Scientist: The target is a bacterial acylphosphatase, with this sequence: MKKTMHCFVSGRVQGVCFRMETCEQAQLFGLTGWVRNLPDGRVEVMASGEETQLKQLRDWLKQGPDLARVLNVEYEELEHQEFDGFTIR

The starting minibinder is: DKKREKYRKELLKILDDFYETGNYEKLRENFRKYIEKVAKEEGVPVTEDFYDDFIDDDGIPILAEARRRGKKLFDKFFDKLFKPLMK

Structure prediction before any mutation:
Amino acid sequence: MKKTMHCFVSGRVQGVCFRMETCEQAQLFGLTGWVRNLPDGRVEVMASGEETQLKQLRDWLKQGPDLARVLNVEYEELEHQEFDGFTIR
Amino acid sequence: DKKREKYRKELLKILDDFYETGNYEKLRENFRKYIEKVAKEEGVPVTEDFYDDFIDDDGIPILAEARRRGKKLFDKFFDKLFKPLMK
């Protein structure tokens, strides 16, 4: 069953290739959506696909890139939304 | 691969000069000039959004920390930097 999740990642998460690596992981998992840096220092992710692959992305977001320091990942499940690929905003 | 190694050596020179001098202002300036140089040579536009993955709030490139951590980590982040600059 396809779902959409909306995530916010807190910590040392900007300037450490977080967006690039999130995009790479999401594409490997076959997910669509986007990732962006927020002005408050967080990273925001919108991802759509199968629940299993969404969980895989969520688990990855808890770690992030090697030089990231993730403190928290907040997420909300939403009804499925369509996206064209997975992009960096 | 000859081009990649050329660019890799050029970037390492900038970072090694920083470690010898401690001049943060020159590091900030030289890193951006270097990226602009590579982008021009490769015919690829670079925007401020490109830098948002590779520099921190103080304008310091993540590659400096990666270099300090070791060759393996430096090469990983260098390839991530380099990929969007190549056609």

Every structure and binding outcome we discuss is a computed prediction rather than a measurement.

If the binder carries I62F, does its binding to the target get stronger?

Colleague: No, it is predicted to weaken sharply. I62, in the binder's fourth helix, rests against the target's loop residues V16 and L67. With phenylalanine there, no reliable bound arrangement emerges. The ring may fit poorly into a space that suits a branched aliphatic side chain. The starting design stays as the template, the one we build on.

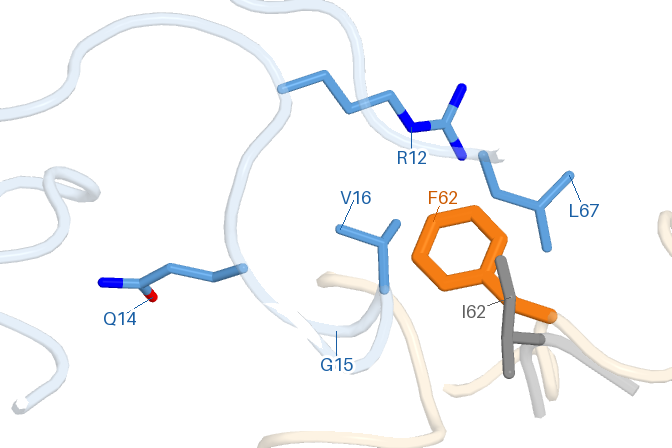
I62F, with the old side chain in gray, the new one in orange, and target residues including V16 and L67 in blue. These views use one predicted model apiece and draw its polar contacts as dashes; the discussion ignores those that don't recur across predictions.

Scientist: What is the net effect of giving the template I62M and E65D?

Colleague: A large predicted loss. Alongside I62's hydrophobic contacts, E65 in the same helix forms a salt bridge with target R12 and leans on target L67. This candidate cannot be placed on the target with confidence. Methionine is more flexible than isoleucine and aspartate is shorter than glutamate, so either could be responsible.

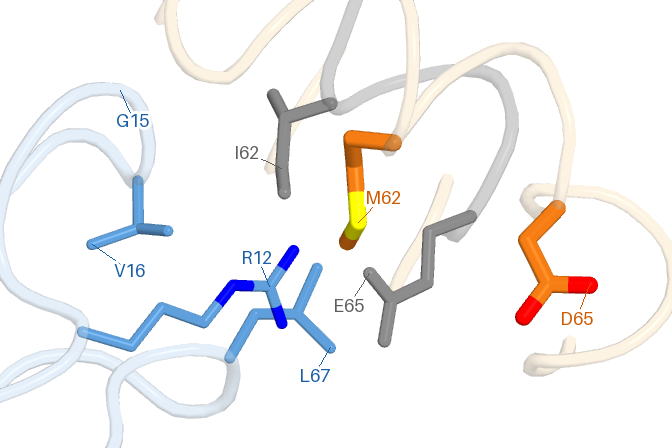
I62M and E65D laid onto the template's pose, near target R12, V16 and L67.

Scientist: Is K80R good or bad for binding?

Colleague: Bad, by the prediction. K80, in the binder's fifth helix, lies against target C17, M20 and E21 and pairs its charge with E21 and E24. Arginine keeps the salt bridges but loses the M20 contact. That suggests lysine's hydrocarbon stem matters as well as its charge, and the template keeps it.

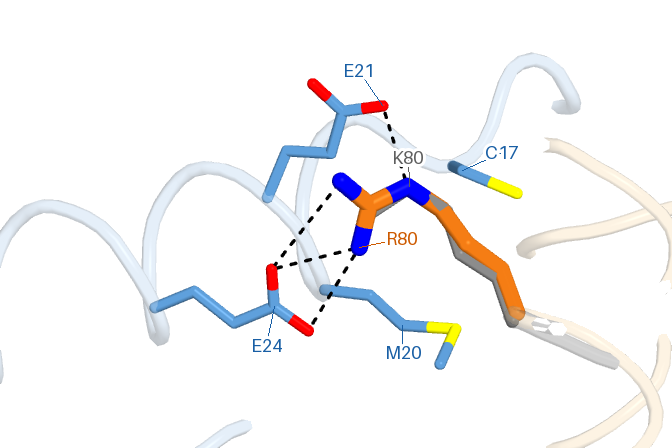
K80R beside target C17, M20, E21 and E24.

Scientist: Does Y19E undermine what the template already does well?

Colleague: No, it builds on it, with better predicted binding. Binder position 19 is in the first helix, and neither tyrosine nor glutamate makes lasting contact with the target, so the contacts don't explain the gain. Y19E goes into the template.

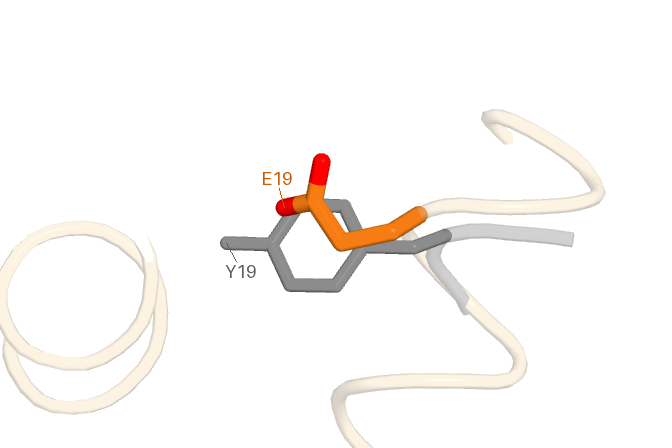
Y19E on the binder, with no target residue close enough to draw.

Scientist: After D49Y and F54T, how well does the binder bind?

Colleague: Far less well, the prediction says. Both sit in the binder's third helix, where D49 makes a salt bridge and a backbone hydrogen bond to target R19, and F54 covers target C17 and M20. The candidate has no dependable binding mode. It gives up a charge and a broad hydrophobic surface together, so we can't apportion the damage.

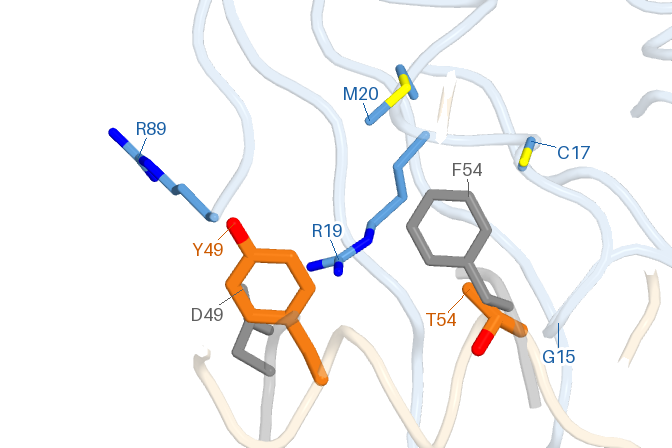
D49Y and F54T laid onto the template's pose, near target C17, R19, M20 and R89.

Scientist: Would D53L make binding stronger?

Colleague: No, it is expected to be much weaker. D53, also in the third helix, hydrogen-bonds backbone to backbone with target V16 and C17. It also nestles against C17 and R19, bonds to the backbone of R19 and M20, and forms a salt bridge with R19. Leucine yields no convincing complex, plausibly because its side chain can neither accept hydrogen bonds nor balance the arginine's charge.

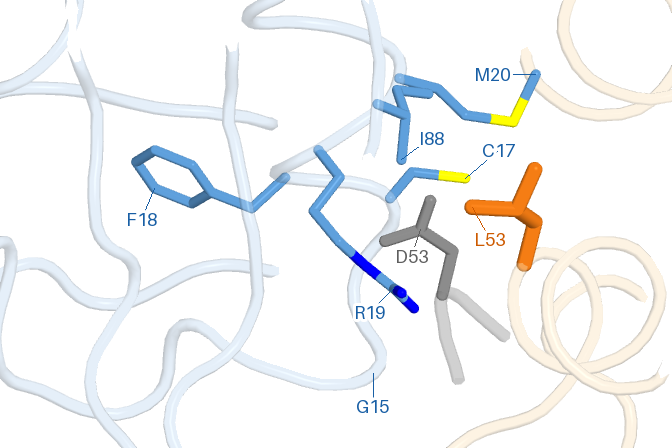
D53L among target C17, F18, R19 and M20.

Scientist: What is the net effect of F54P?

Colleague: A heavy loss in predicted binding. The binder's F54 ring lies over target C17 and M20, and with proline the binder's placement becomes uncertain. Proline offers less surface and lacks the backbone NH that a helix uses, so it may also distort the stretch that holds D53.

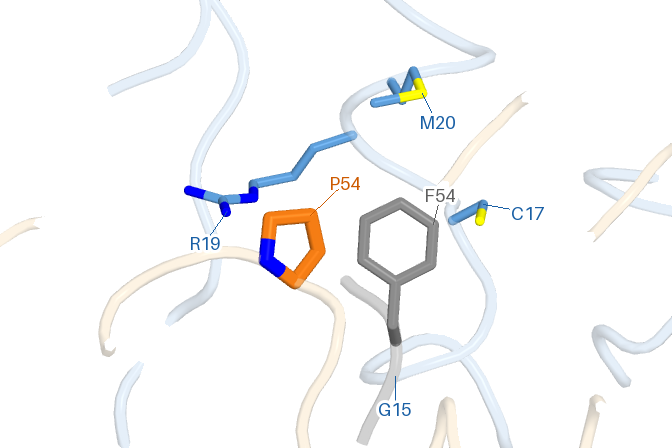
F54P laid onto the template's pose, near target C17, R19 and M20.

Scientist: Good or bad for binding: D53V?

Colleague: Very bad, as modelled, and no trustworthy complex appears. Valine is closer to aspartate in size than leucine is, but it too lacks the carboxylate that engages target R19 and the nearby backbone. Matching the size alone seems insufficient.

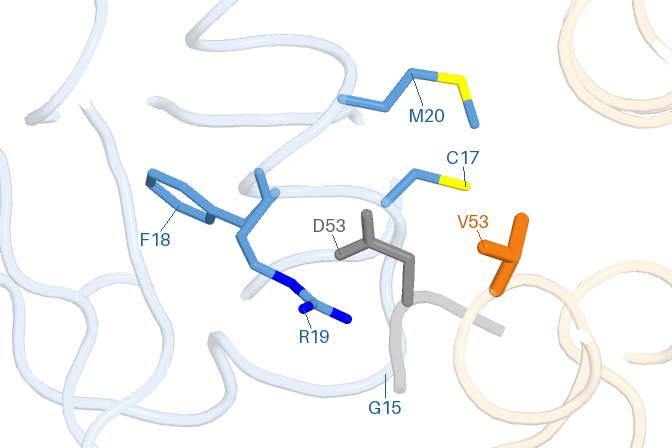
D53V beside target G15, C17, F18, R19 and M20.

Scientist: Does I62F undermine the template now that it carries Y19E?

Colleague: Yes, predicted binding falls steeply again. Isoleucine's contact with target V16 and L67 gives way to an unresolved placement. Whatever Y19E contributes, it doesn't appear to make up for a ring at this position.

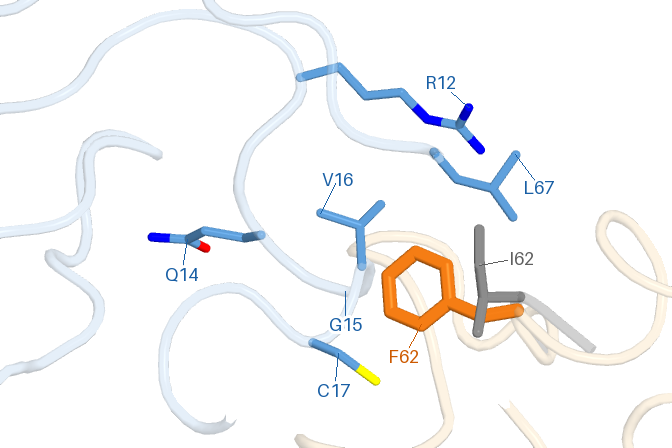
I62F laid onto the template's pose, near target V16, C17 and L67.

Scientist: How well does the binder bind after D52E?

Colleague: Better than before, according to the prediction. D52, in the binder's third helix, makes only a backbone-to-backbone hydrogen bond with target G15. Glutamate keeps that and adds a salt bridge to target R19 and a hydrogen bond to target N37. Its extra methylene probably brings the same charge within reach of new partners. D52E is carried forward.

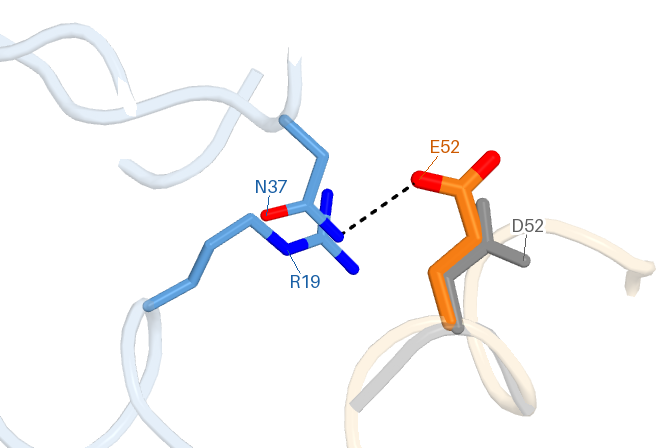
D52E with target R19 and N37.

Scientist: If the binder carries I62W, does it hold the target more tightly?

Colleague: No, the computed binding is far weaker. Where isoleucine fits against target V16 and L67, tryptophan leaves no credible docked structure. As with phenylalanine, a bulky, flat side chain is probably the wrong shape for this patch, however hydrophobic it is.

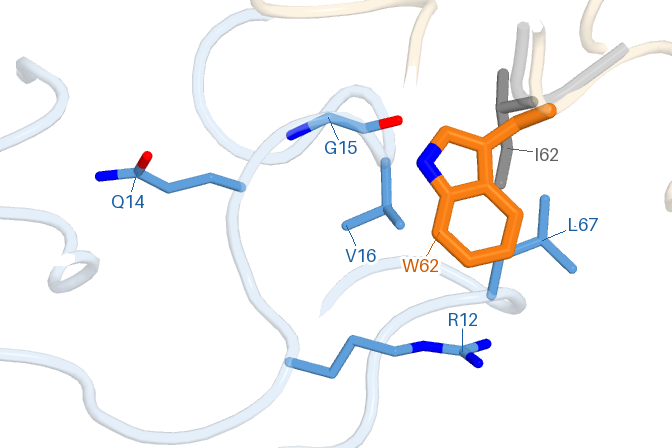
I62W near target R12, V16 and L67.

Scientist: What is the net effect of adding K37R?

Colleague: A predicted gain, so it joins the template. Position 37 is in the binder's second helix, and neither side chain consistently touches the target. Arginine keeps the positive charge and might help the binder's own fold, but the interface contacts offer no explanation.

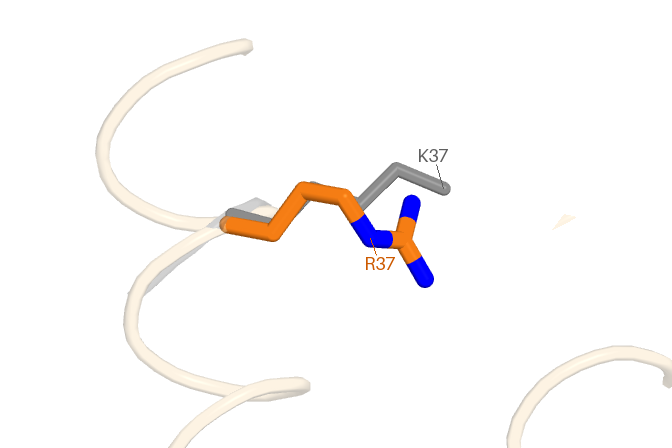
K37R on the binder, with no target residue near enough to show.

Scientist: Is R68Q good or bad?

Colleague: Neither, as predicted binding stays about the same. Position 68, in the binder's fourth helix, has no persistent target contact before or after. Elsewhere, binder K80 loses its contact with target M20 at no evident cost, which cautions against blaming that contact alone for the K80R result. The template is unchanged.

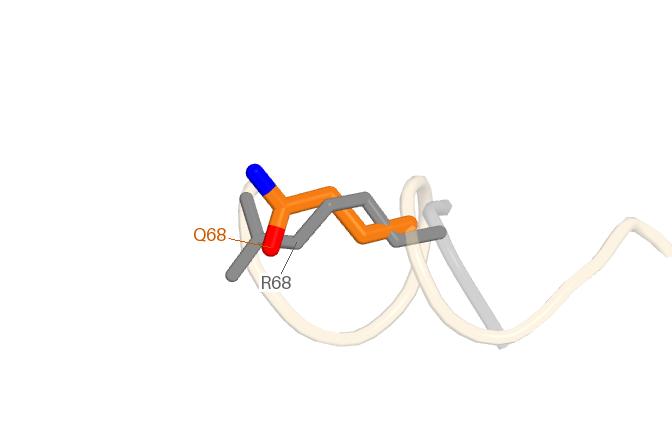
R68Q on the binder, with no target residue within drawing range.

Scientist: Do D49N and R68Q together undermine the template?

Colleague: No, they improve its predicted binding, and both are kept. Binder N49 retains the backbone hydrogen bond to target R19 and replaces the salt bridge with a hydrogen bond, while Q68 still doesn't engage the target. Since R68Q alone is neutral, D49N is the likely source, though the two could cooperate. With binder E52 and D53 already pairing with R19, a neutral amide may ease the crowding of negative charge.

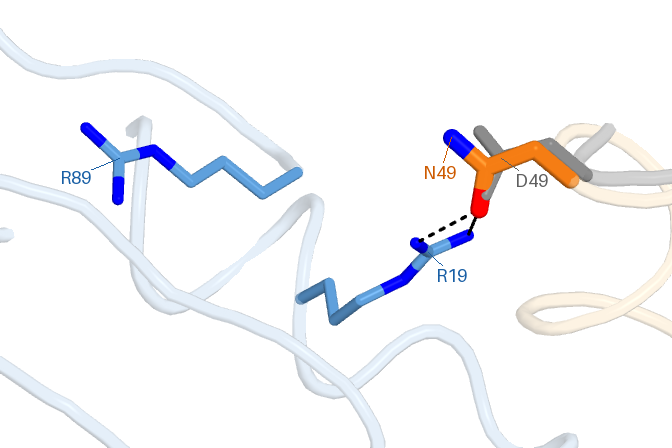
D49N with target R19 and R89.

Scientist: After E52A and E65D, how well does it bind?

Colleague: Less well, in the prediction. Binder A52 keeps the backbone bond to target G15 but loses the R19 salt bridge and the hydrogen bond to N37. Binder D65 still pairs with target R12 and touches L67, but binder R69 now sits close to R12, positive against positive. The lost contacts and the repulsion could each contribute, and neither mutation is kept.

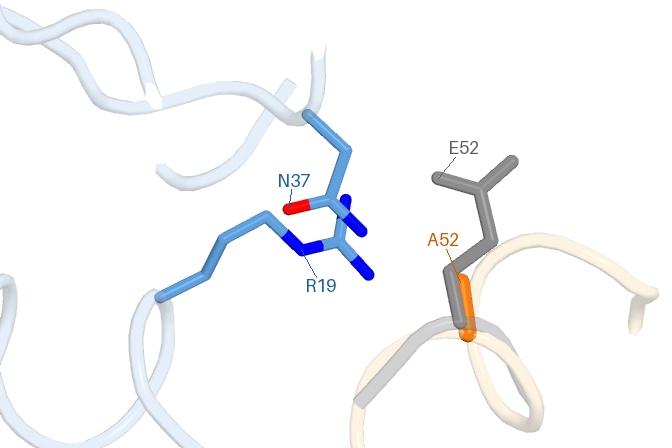
E52A with target R19 and N37.

Scientist: Would D53Q strengthen binding?

Colleague: No, it is predicted to weaken it greatly. Glutamine keeps the backbone bonds with target V16 and C17 and the bond to M20's backbone. It loses the R19 salt bridge, the bond to R19's backbone and the packing against C17. Binder E52 also lets go of target G15 and N37, and binder P84 comes off target M20. A new hydrogen bond from binder N49 to the backbone of target R89 doesn't compensate. The site seems to need aspartate's charge and short reach, beyond mere polarity.

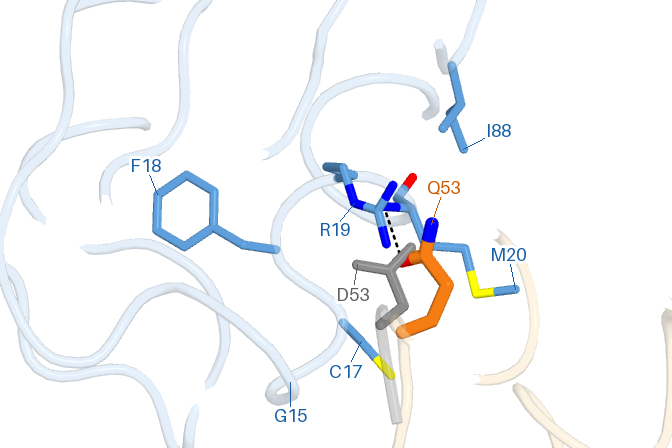
D53Q among target C17, F18, R19 and M20.

Scientist: What is the net effect of D53F with F77R?

Colleague: A large predicted loss, with no well-defined complex. Besides removing D53's polar network, this candidate puts a charge where F77, in the binder's fifth helix, meets target C17 and L67. That hydrophobic surface is unlikely to welcome arginine, but other D53 mutations are so damaging alone that we can't judge F77R separately.

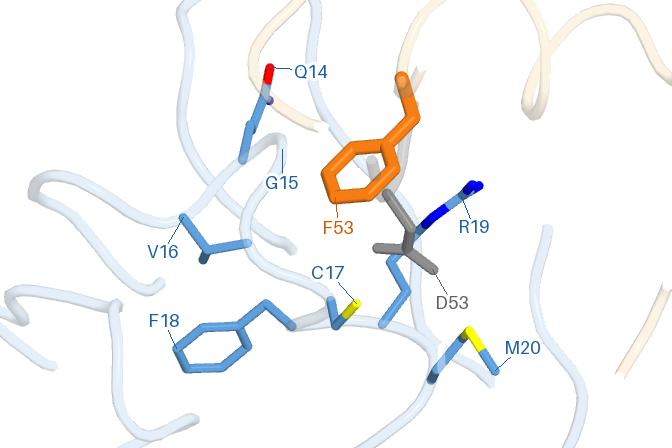
D53F laid onto the template's pose, near target V16, C17, R19 and M20.

Scientist: Good or bad for binding: N49D with I62L?

Colleague: Very bad, as computed. Binder D49 regains its salt bridge with target R19, L62 touches target C17 as well as V16 and L67, and binder K76 gains a salt bridge with target E21. However, binder E52 loses its bond to target N37, and D53 loses its bonds to the backbone of target V16 and R19. Leucine's different branching may shift how the binder sits, but N49D also undoes a probable gain, so neither takes the blame alone.

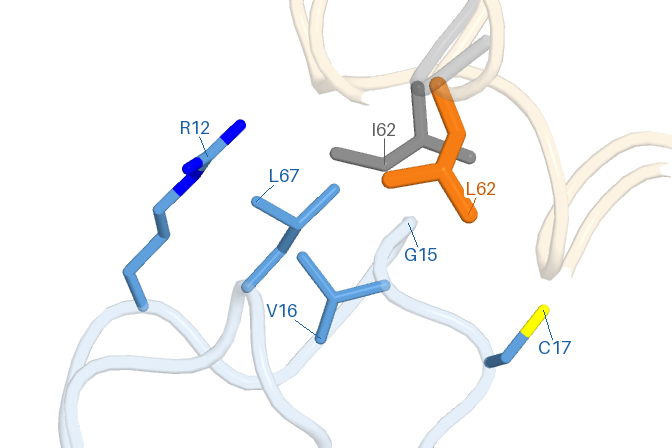
I62L near target V16, C17 and L67.

Scientist: Which design comes out best overall?

Colleague: The template carrying Y19E, K37R, D49N, D52E and R68Q. Its predicted binding is far better than the starting design's, and its interface is modelled with confidence.

Its sequence is: DKKREKYRKELLKILDDFEETGNYEKLRENFRKYIERVAKEEGVPVTENFYEDFIDDDGIPILAEARQRGKKLFDKFFDKLFKPLMK

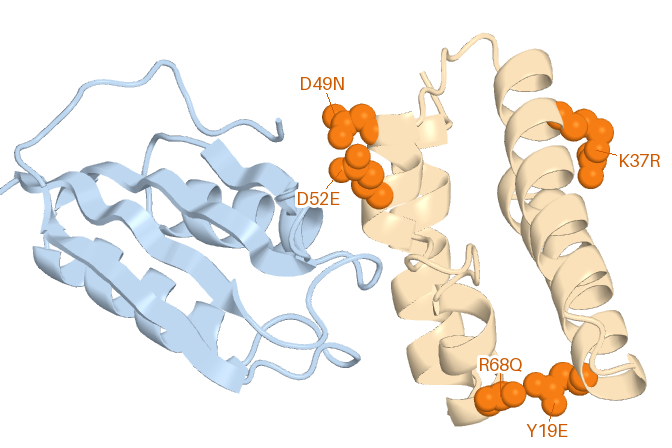
The whole final complex, with the target in pale blue, the binder in pale orange, and side chains that differ from the start as orange spheres.

Scientist: So what does this target want from a binder?

Colleague: The predictions favor a polar grip around target R19 and the neighboring backbone. Aspartate at binder position 53 is central, with glutamate at 52 for its reach and, probably, neutral asparagine at 49.

Beside that, they favor a close hydrophobic fit: binder F54 on target C17 and M20, I62 on V16 and L67, and F77 on C17 and L67. Binder R69, L73 and P84 add packing, though they are never varied here. Complementary charges complete the interface, with binder E65 facing target R12, K76 facing D66, and K80 facing E24. Away from the target, binder E19 and R37 help for reasons the contacts don't reveal.

The predictions argue against hydrophobic residues or glutamine at binder position 53, aromatic rings at 62, proline at 54 and arginine at 80. Even methionine and leucine at 62 deserve caution, although each appears only alongside another mutation. Above all, they favor preserving the hydrogen bonds around binder D53 over adding contacts elsewhere.